# A minibinder against a thioredoxin-like protein

The starting design is a 68-residue helical minibinder that lays its single strand alongside a strand of the target, a thioredoxin-like protein from Mucoromycotina.

Target: MSIFSWFSTSPSSPSDADDVTKKDTCYHIEGFLSCSYFHTATEAADRLSVKYPNVKVDVSAYTKQQWPERSSELRKEFNTQHRTSPFIYEGCSAGQQNVVGGYSEFAKLIKATYKVNVPRD

Starting design: MEFTPEEFREAYRDFERFREEHEDELRRNGLSRREIDSFFEAFRRFIRAVLDGGGSSPRYRFRLHLRQ

Predicted complex (target, then binder):
Amino acid sequence: MSIFSWFSTSPSSPSDADDVTKKDTCYHIEGFLSCSYFHTATEAADRLSVKYPNVKVDVSAYTKQQWPERSSELRKEFNTQHRTSPFIYEGCSAGQQNVVGGYSEFAKLIKATYKVNVPRD
Amino acid sequence: MEFTPEEFREAYRDFERFREEHEDELRRNGLSRREIDSFFEAFRRFIRAVLDGGGSSPRYRFRLHLRQ
Repeated sequence: MSIFSWFSTSPSSPSDADDVTKKDTCYHIEGFLSCSYFHTATEAADRLSVKYPNVKVDVSAYTKQQWPERSSELRKEFNTQHRTSPFIYEGCSAGQQNVVGGYSEFAKLIKATYKVNVPRD
Repeated sequence: MEFTPEEFREAYRDFERFREEHEDELRRNGLSRREIDSFFEAFRRFIRAVLDGGGSSPRYRFRLHLRQ
């Protein structure tokens, strides 16, 4: 549409935390459909993107049968030992993405960054 | 298969219709009747878990990977 969003100057709070929450942020949540932690992570991310319009969420779901192979690909791509569902990473550009981990790490990260409540398991 | 947030919300509203629209694709990917039933049961539970909590954001994108 317009380039307005690139030059947008909202009236800002004096808080540095609010300034961080106004930057474009992308979360990627991958996991298998029947995993309860995957459901909880996607619910938490959905709530976050509703509250903070600069947060984008990309969810990729797999069957449990597919997950071991996908998990292996993710471990190789990010050079990490995380093998469980969900596998969560952040970054809006492919060359600039970092692993967050599973639900526990994601919940801790977003509670600290955005002052939000998260679903409990 | 990829779903927009609107399609995801439509699946929540009318799951039977959503299943009818997508079941043929699962068959083409080689899933048996039992695998298809299990998939849609799991998917229904997933949609309810996510959307019962407050609704879906337009900045939320969902992909379902069905190959293999």

Binder residues 59, 61, 63 and 65 form backbone hydrogen bonds with target V57, V59 and A61, while binder Y60, F62 and L64 cover the nonpolar surface alongside. The binder's third helix rests against target L33, F38, H39 and T42.

All structures and binding effects here are computational estimates, which only experiments could confirm. Each mutant is made from, and compared with, the incumbent, the best binder design so far.

## The paired strand and its neighbours

The first mutant combines F46M and Y60D. In helix 3, F46 touches target L33, F38, H39 and T42; on the strand, Y60 lies against target D46, V57 and V59. The predicted effect is strongly negative, and no reliable pose emerges. Two aromatic rings are lost and the aspartate may repel target D46, but neither mutation can be blamed alone.

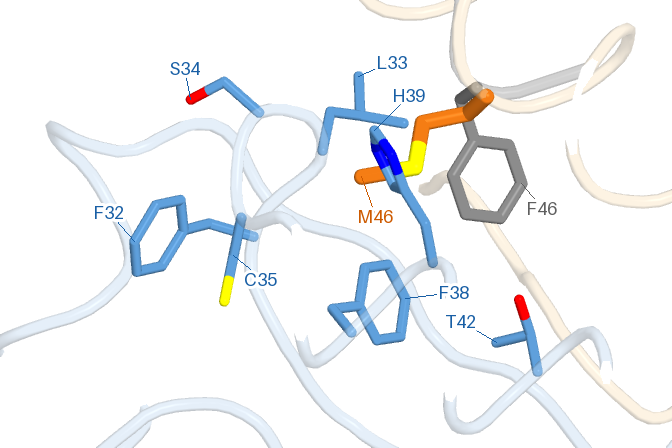
F46M on the earlier pose near target L33, F38, H39 and T42, with the old side chain gray, the new one orange and target residues blue. Only one of the repeated predictions is pictured each time, with dashes for its possible hydrogen bonds; only those that persist from model to model count as bonds in the text.

Next come A49G, R61I and R63E. A49 touches target H39, and the two arginines pair through their backbones with target V57, V59 and A61. This is a poorer predicted binder, and its placement is uncertain. Glycine may loosen the helix, and glutamate may sit badly near target D58.

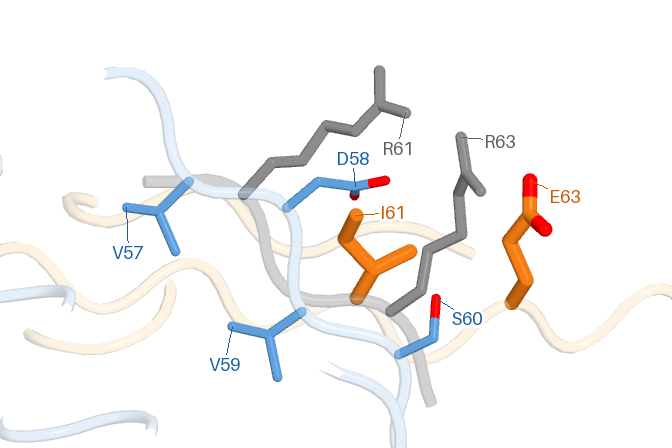
R61I and R63E on the earlier pose, beside target V57, D58, V59 and S60.

S38G changes a helix 3 residue with no lasting target contact. Its companion, R59K, replaces a loop arginine that touches target P53 and K56 and hydrogen-bonds to the backbone of target S49 and P53. The predicted effect is positive, and this mutant becomes the incumbent. Lysine loses those two bonds but keeps the contact with target P53 and a backbone pairing with target V57, while binder F43 now reaches target L33. These contacts do not clearly explain the gain.

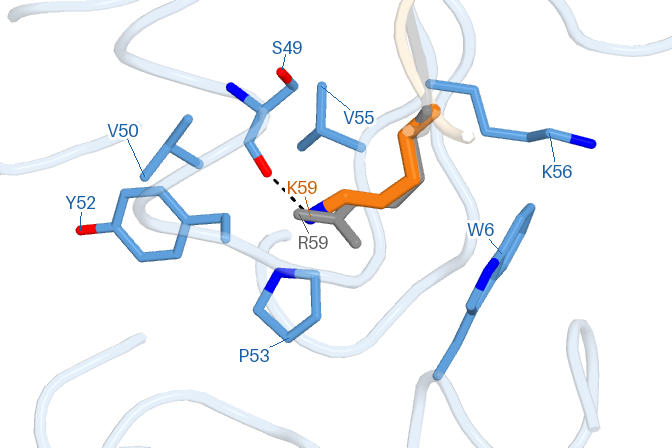
R59K beside target S49, P53 and K56.

A42K and Y60F alter a helix 3 alanine that meets target L33 and S34, and the tyrosine over target D46, V57 and V59. The result is a much poorer predicted binder. Phenylalanine keeps the tyrosine's partners and adds target T42, whereas lysine only grazes those of the alanine. A charge beside target L33 may be costly, as may the missing hydroxyl.

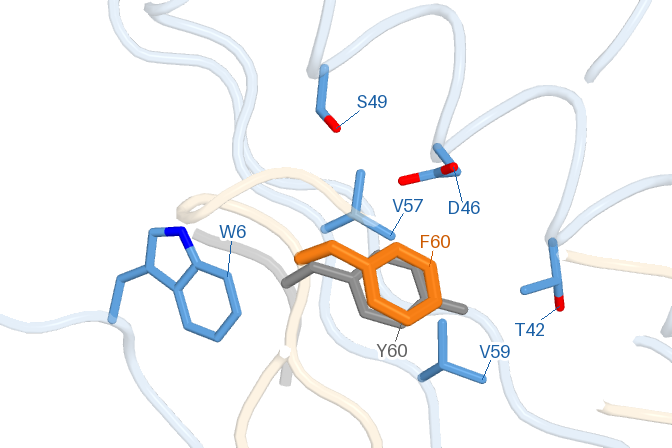
Y60F among target T42, D46, V57 and V59.

R63H and L64Y are strand neighbours: R63 pairs with the backbone of target V59 and A61, and L64 touches target L33 and A61. Their predicted effect is strongly negative. Those contacts survive and H63 adds a hydrogen bond to target D58, but the binder moves. Perhaps tyrosine is too bulky for the leucine's place.

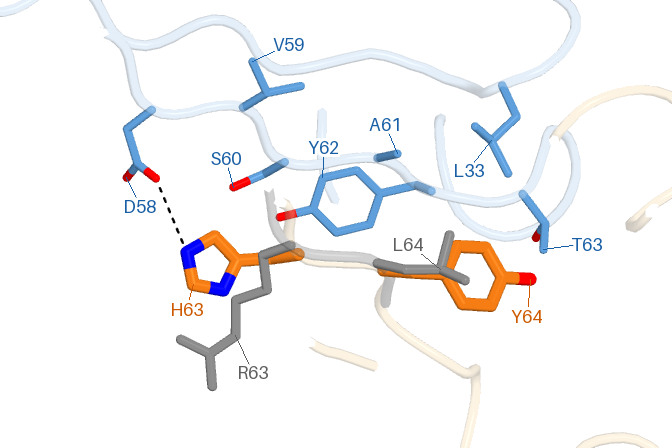
R63H and L64Y near target L33, D58, S60 and A61.

F62G removes a ring lying over target V59 and A61. With it, H65Y replaces a histidine that hydrogen-bonds to target S60 and rests against target Y62. This mutant is a far poorer predicted binder, with no dependable pose. Glycine offers no side chain for packing and tends to weaken strands, though losing the histidine could also matter.

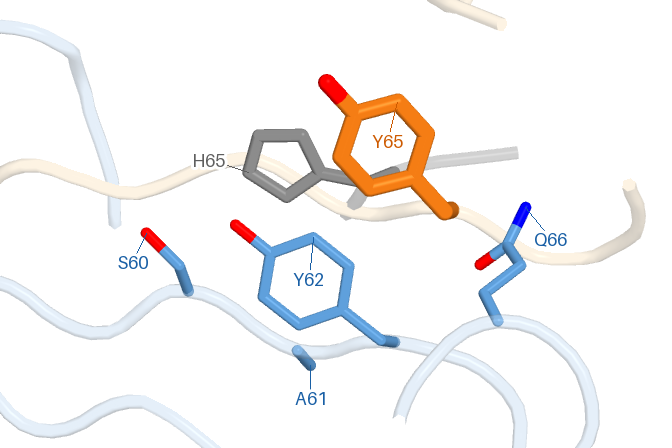
H65Y beside target S60, Y62 and Q66.

F39W, Y60L and R61H come together. In helix 3, F39 touches target L33 and T63; Y60 covers target D46, V57 and V59; and R61 pairs with both those valines. The predicted effect is negative. Tryptophan keeps only target L33, while the strand retains its partners. Leucine may fill the space less well than a ring, but the contacts show no clear cause.

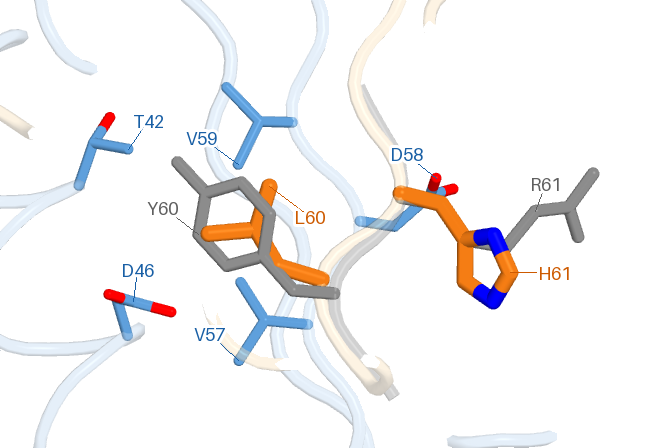
Y60L and R61H with target D46, V57, D58 and V59.

K59L and R67T flank the strand, where K59 touches target P53 and pairs with target V57, and the R67 backbone bonds to target Q66. Together they give a much poorer predicted binder. Leucine meets target K56 instead, and threonine touches target Q66 without the bond. The pairing may be fraying at both ends.

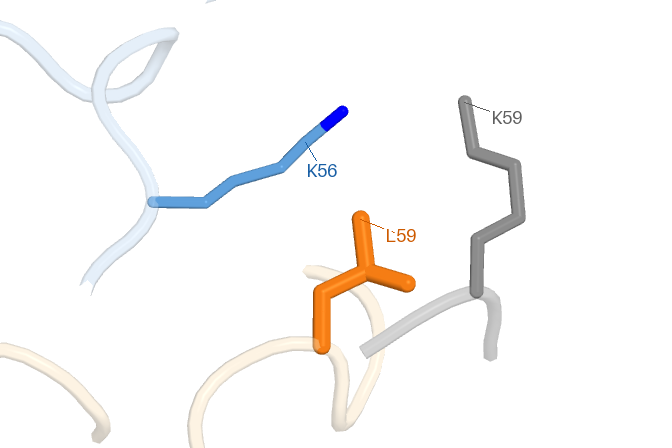
K59L near target K56, with the old binder laid onto the new pose.

## Helix 3 and the start of the strand

D24E, A42I and G53S all fall in helices. D24 and G53 have no regular target partner, while A42 touches target L33 and S34. The predicted effect is strongly positive, and all three mutations pass into the new incumbent.

The binder repositions, with I42 against target F38, H39 and V59. Binder F43 and F46 leave target L33, binder F3 and F8 reach target W6, and binder F3 also meets target M1. A larger nonpolar side chain at position 42 plausibly favors a pose that engages the target's N-terminal helix, although no mutant isolates it.

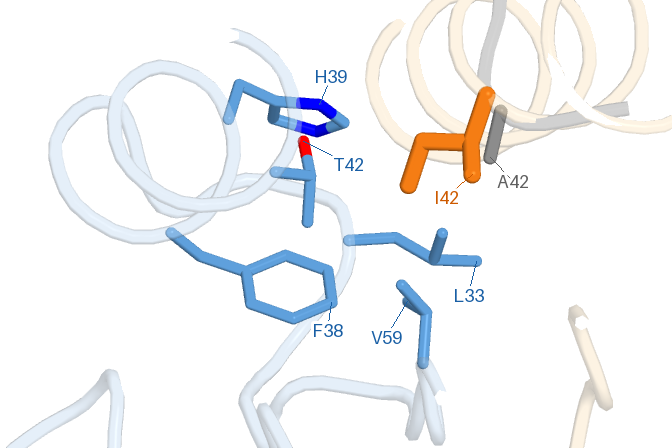
A42I near target F38, H39 and V59, with the old binder laid onto the new pose.

F43M and Y60I each remove a ring. In the incumbent, F43 touches target I3, W6 and F7, while Y60 covers target D46, V57 and V59 and bonds to the backbone of target T42. The mutant is a poorer predicted binder. Methionine retains only target F7, and isoleucine only target D46 and V57. The pose changes and binder F3 and F8 disengage, suggesting a looser fit around the target's N-terminal helix.

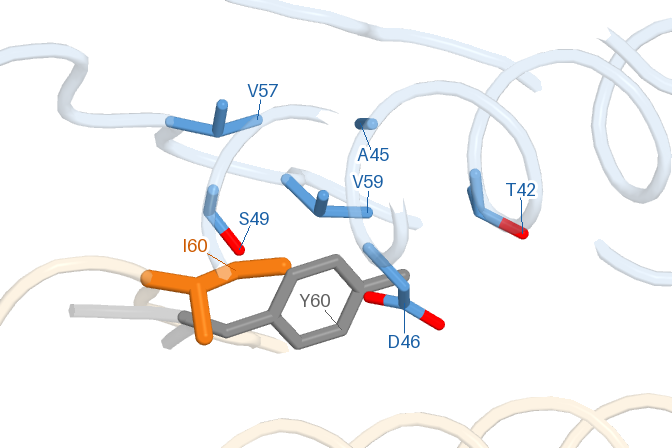
Y60I near target T42, D46, V57 and V59.

The same Y60I mutation now accompanies E41R, at a helix 3 glutamate that just brushes target H39. The predicted effect is roughly neutral, so the incumbent stays. In a shifted pose, R41 rests against target H39 and I60 against target S49. Binder F3 and F8 again let go, but binder I42, R45 and F46 gain contact with target T42, which may compensate.

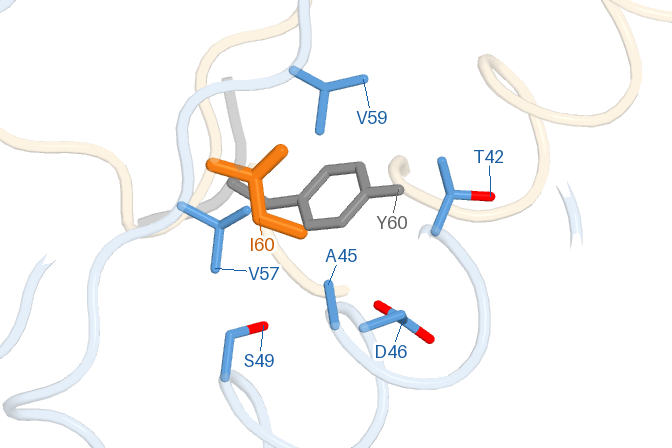
Y60I with target T42, D46 and S49.

## The loops beside the interface

D52R, at the end of helix 3, joins S57A and P58E in the following loop. None of the old residues holds a steady contact in the incumbent. A poorer predicted binder results. R52 reaches target V50, while A57 and E58 stay free. Binder F46 moves onto target D46, V57 and V59, and binder F3 and F8 detach. Losing the rigid proline might contribute, but it is not tested alone.

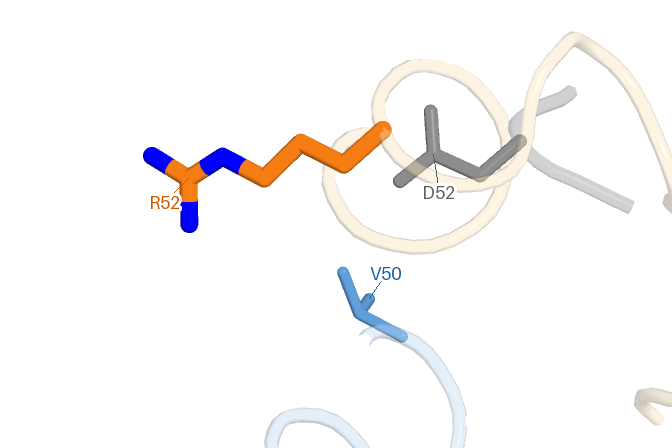
D52R near target V50, with the old binder laid onto the new pose.

E2V and S56D in the loops, with I47L in helix 3, likewise change residues without stable target partners. Here the predicted effect is large and negative. Only D56 comes near the target, skimming its P11 and S12. The binder shifts, and its F3, F8 and H22 lose contact with target M1, W6 and I3, respectively. The cause may be indirect, perhaps altered packing within the binder.

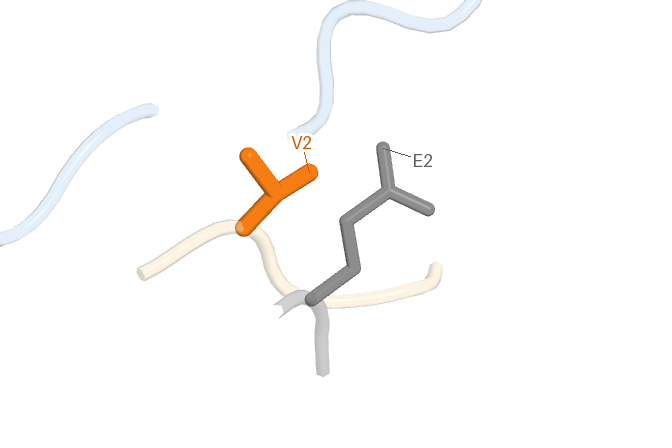
E2V, with no target residue close enough to be drawn.

Another mutant pairs P58E, at the unengaged loop proline, with Y60I, at the tyrosine bonded to target T42. Predicted binding is essentially unchanged, and the incumbent is kept. E58 lightly touches target K56, and I60 grazes target S49 and V57. Binder F3 and F8 lose their contacts, but binder I42 and F46 meet target T42, so helix 3 may again make up the difference.

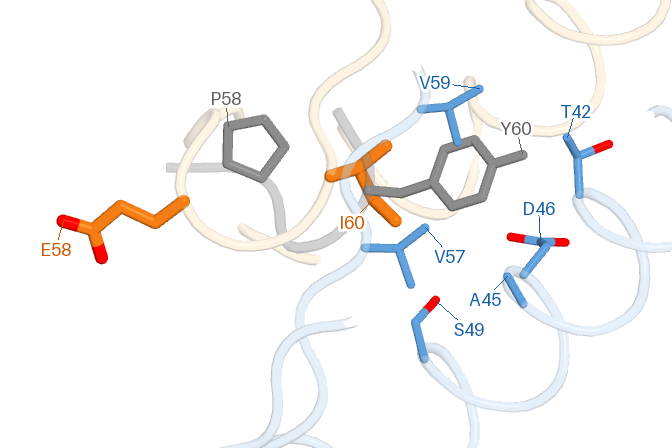
Y60I and P58E, shown with target T42, D46, S49 and V57.

## Around the target's N-terminal helix and L33

F40L changes a helix 3 ring touching target I3, and F62H a strand ring lying against target F7, V59 and A61. This is a far poorer predicted binder. The pose moves, L40 has no lasting contact, and H62 keeps only target V59. As with F62G, a likely reading is that this nonpolar patch needs a large hydrophobic partner, though both mutants carry a second change.

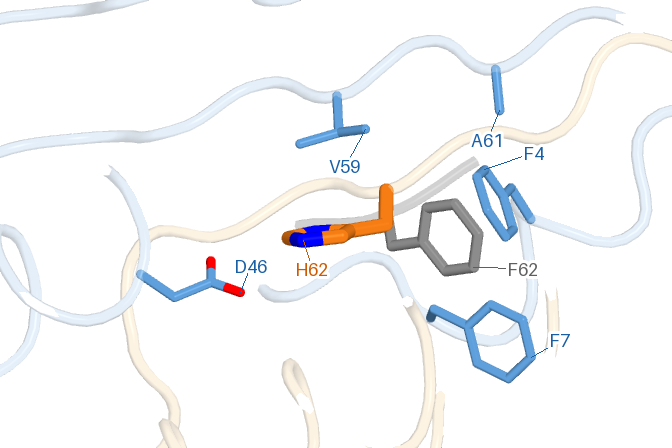
F62H among target F7, V59 and A61.

In the mutant with F18Y and E41G, the old helix 2 ring touches target I3 and W6, and the glutamate brushes target H39. The predicted effect is strongly negative. Neither new residue holds the target, and as the binder shifts, its F3, E25 and N29 lose contacts with target M1, S2 and F4. The hydroxyl may be hard to bury, and glycine may destabilize helix 3.

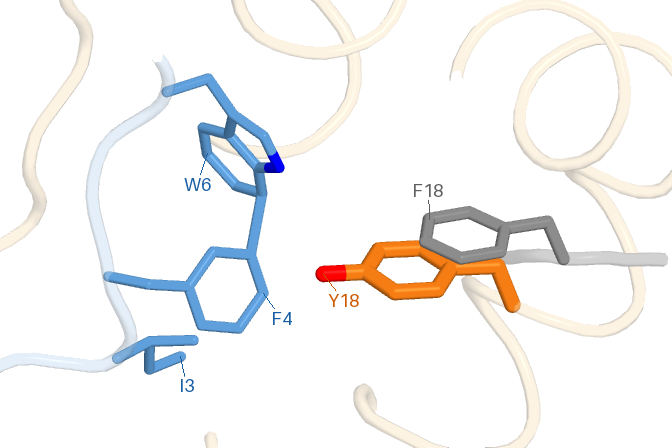
F18Y near target I3, F4 and W6.

R34E and R67P are combined with Y60I. R34 rests against target S34, R67 grazes target Q66, and Y60 sits between target T42, D46, V57 and V59. The predicted effect is negative. E34 keeps its partner, I60 meets target S49, and P67 touches target T63 and Q66. In the altered pose, binder F3, H22 and E25 lose interactions with the target's N-terminus. Since Y60I is tolerated in two other mutants, its companions or the combination are probably responsible.

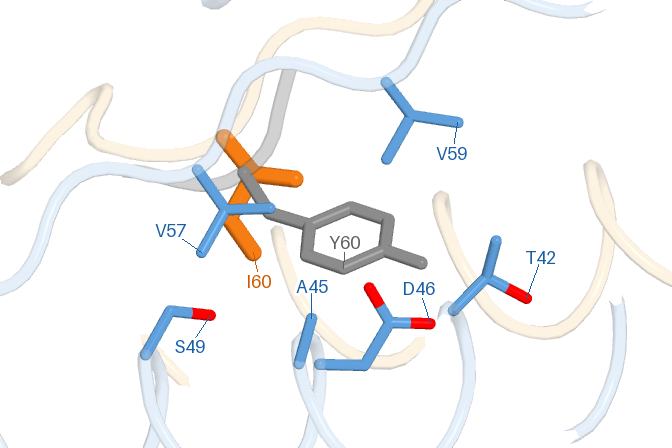
Y60I beside target D46, S49 and V57.

L31R and L64Y replace two leucines that share target L33; L31 lies in a loop, and L64 on the strand also touches target F7 and A61. The mutant is a much poorer predicted binder and cannot be placed reliably. Charge and polar bulk probably suit this greasy patch badly, consistent with the earlier L64Y mutant.

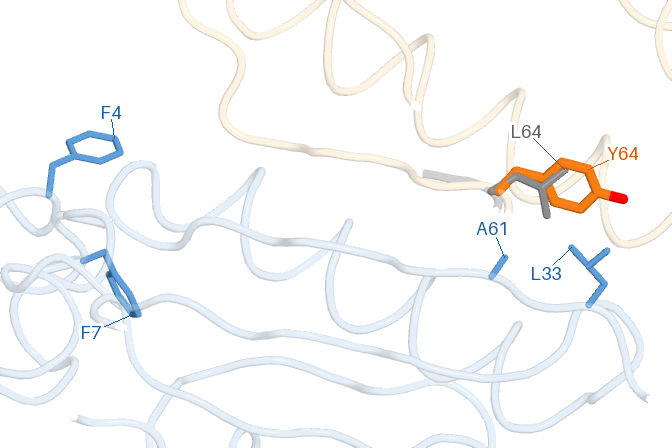
L64Y near target F4, F7, L33 and A61.

## The whole interface

The best design carries D24E, S38G, A42I, G53S and R59K. It is a far better predicted binder than the start, and its interface is modelled with confidence.

Final design: MEFTPEEFREAYRDFERFREEHEEELRRNGLSRREIDGFFEIFRRFIRAVLDSGGSSPKYRFRLHLRQ

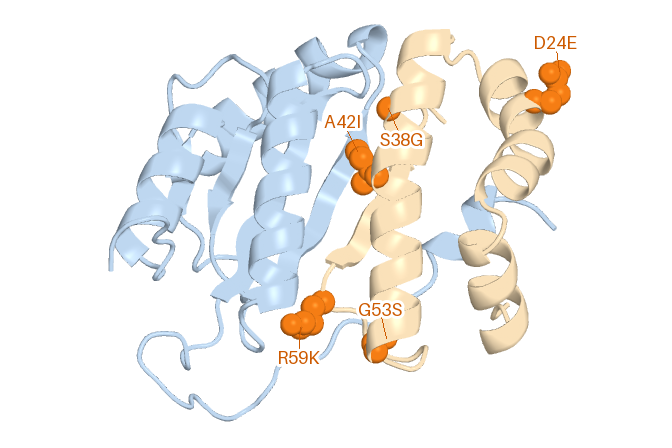
The final complex, with the target pale blue, the binder pale orange and side chains that differ from the start as orange spheres.

The predictions favor a binder whose residues 59 to 65 pair with the backbone of target V57, V59 and A61. They favor lysine at 59, phenylalanine at 62 and leucine at 64, with histidine at 65 bonding to target S60. Tyrosine fits position 60, although isoleucine is tolerated in some combinations.

On the binder's helices, the predictions favor a branched nonpolar residue at 42, against target F38, H39 and V59, and phenylalanines at 18, 39, 40, 43 and 46 around target I3, W6 and F7, supported by binder F3 and F8. Polar residues line the rim, where binder E25 bonds to target S2 and binder R48 forms a salt bridge with target D46.

Because every mutant carries several changes, these preferences are inferences. The predictions argue against adding charge or polar groups to the nonpolar patches, stripping the ring from binder position 62, and loosening the ends of the paired strand.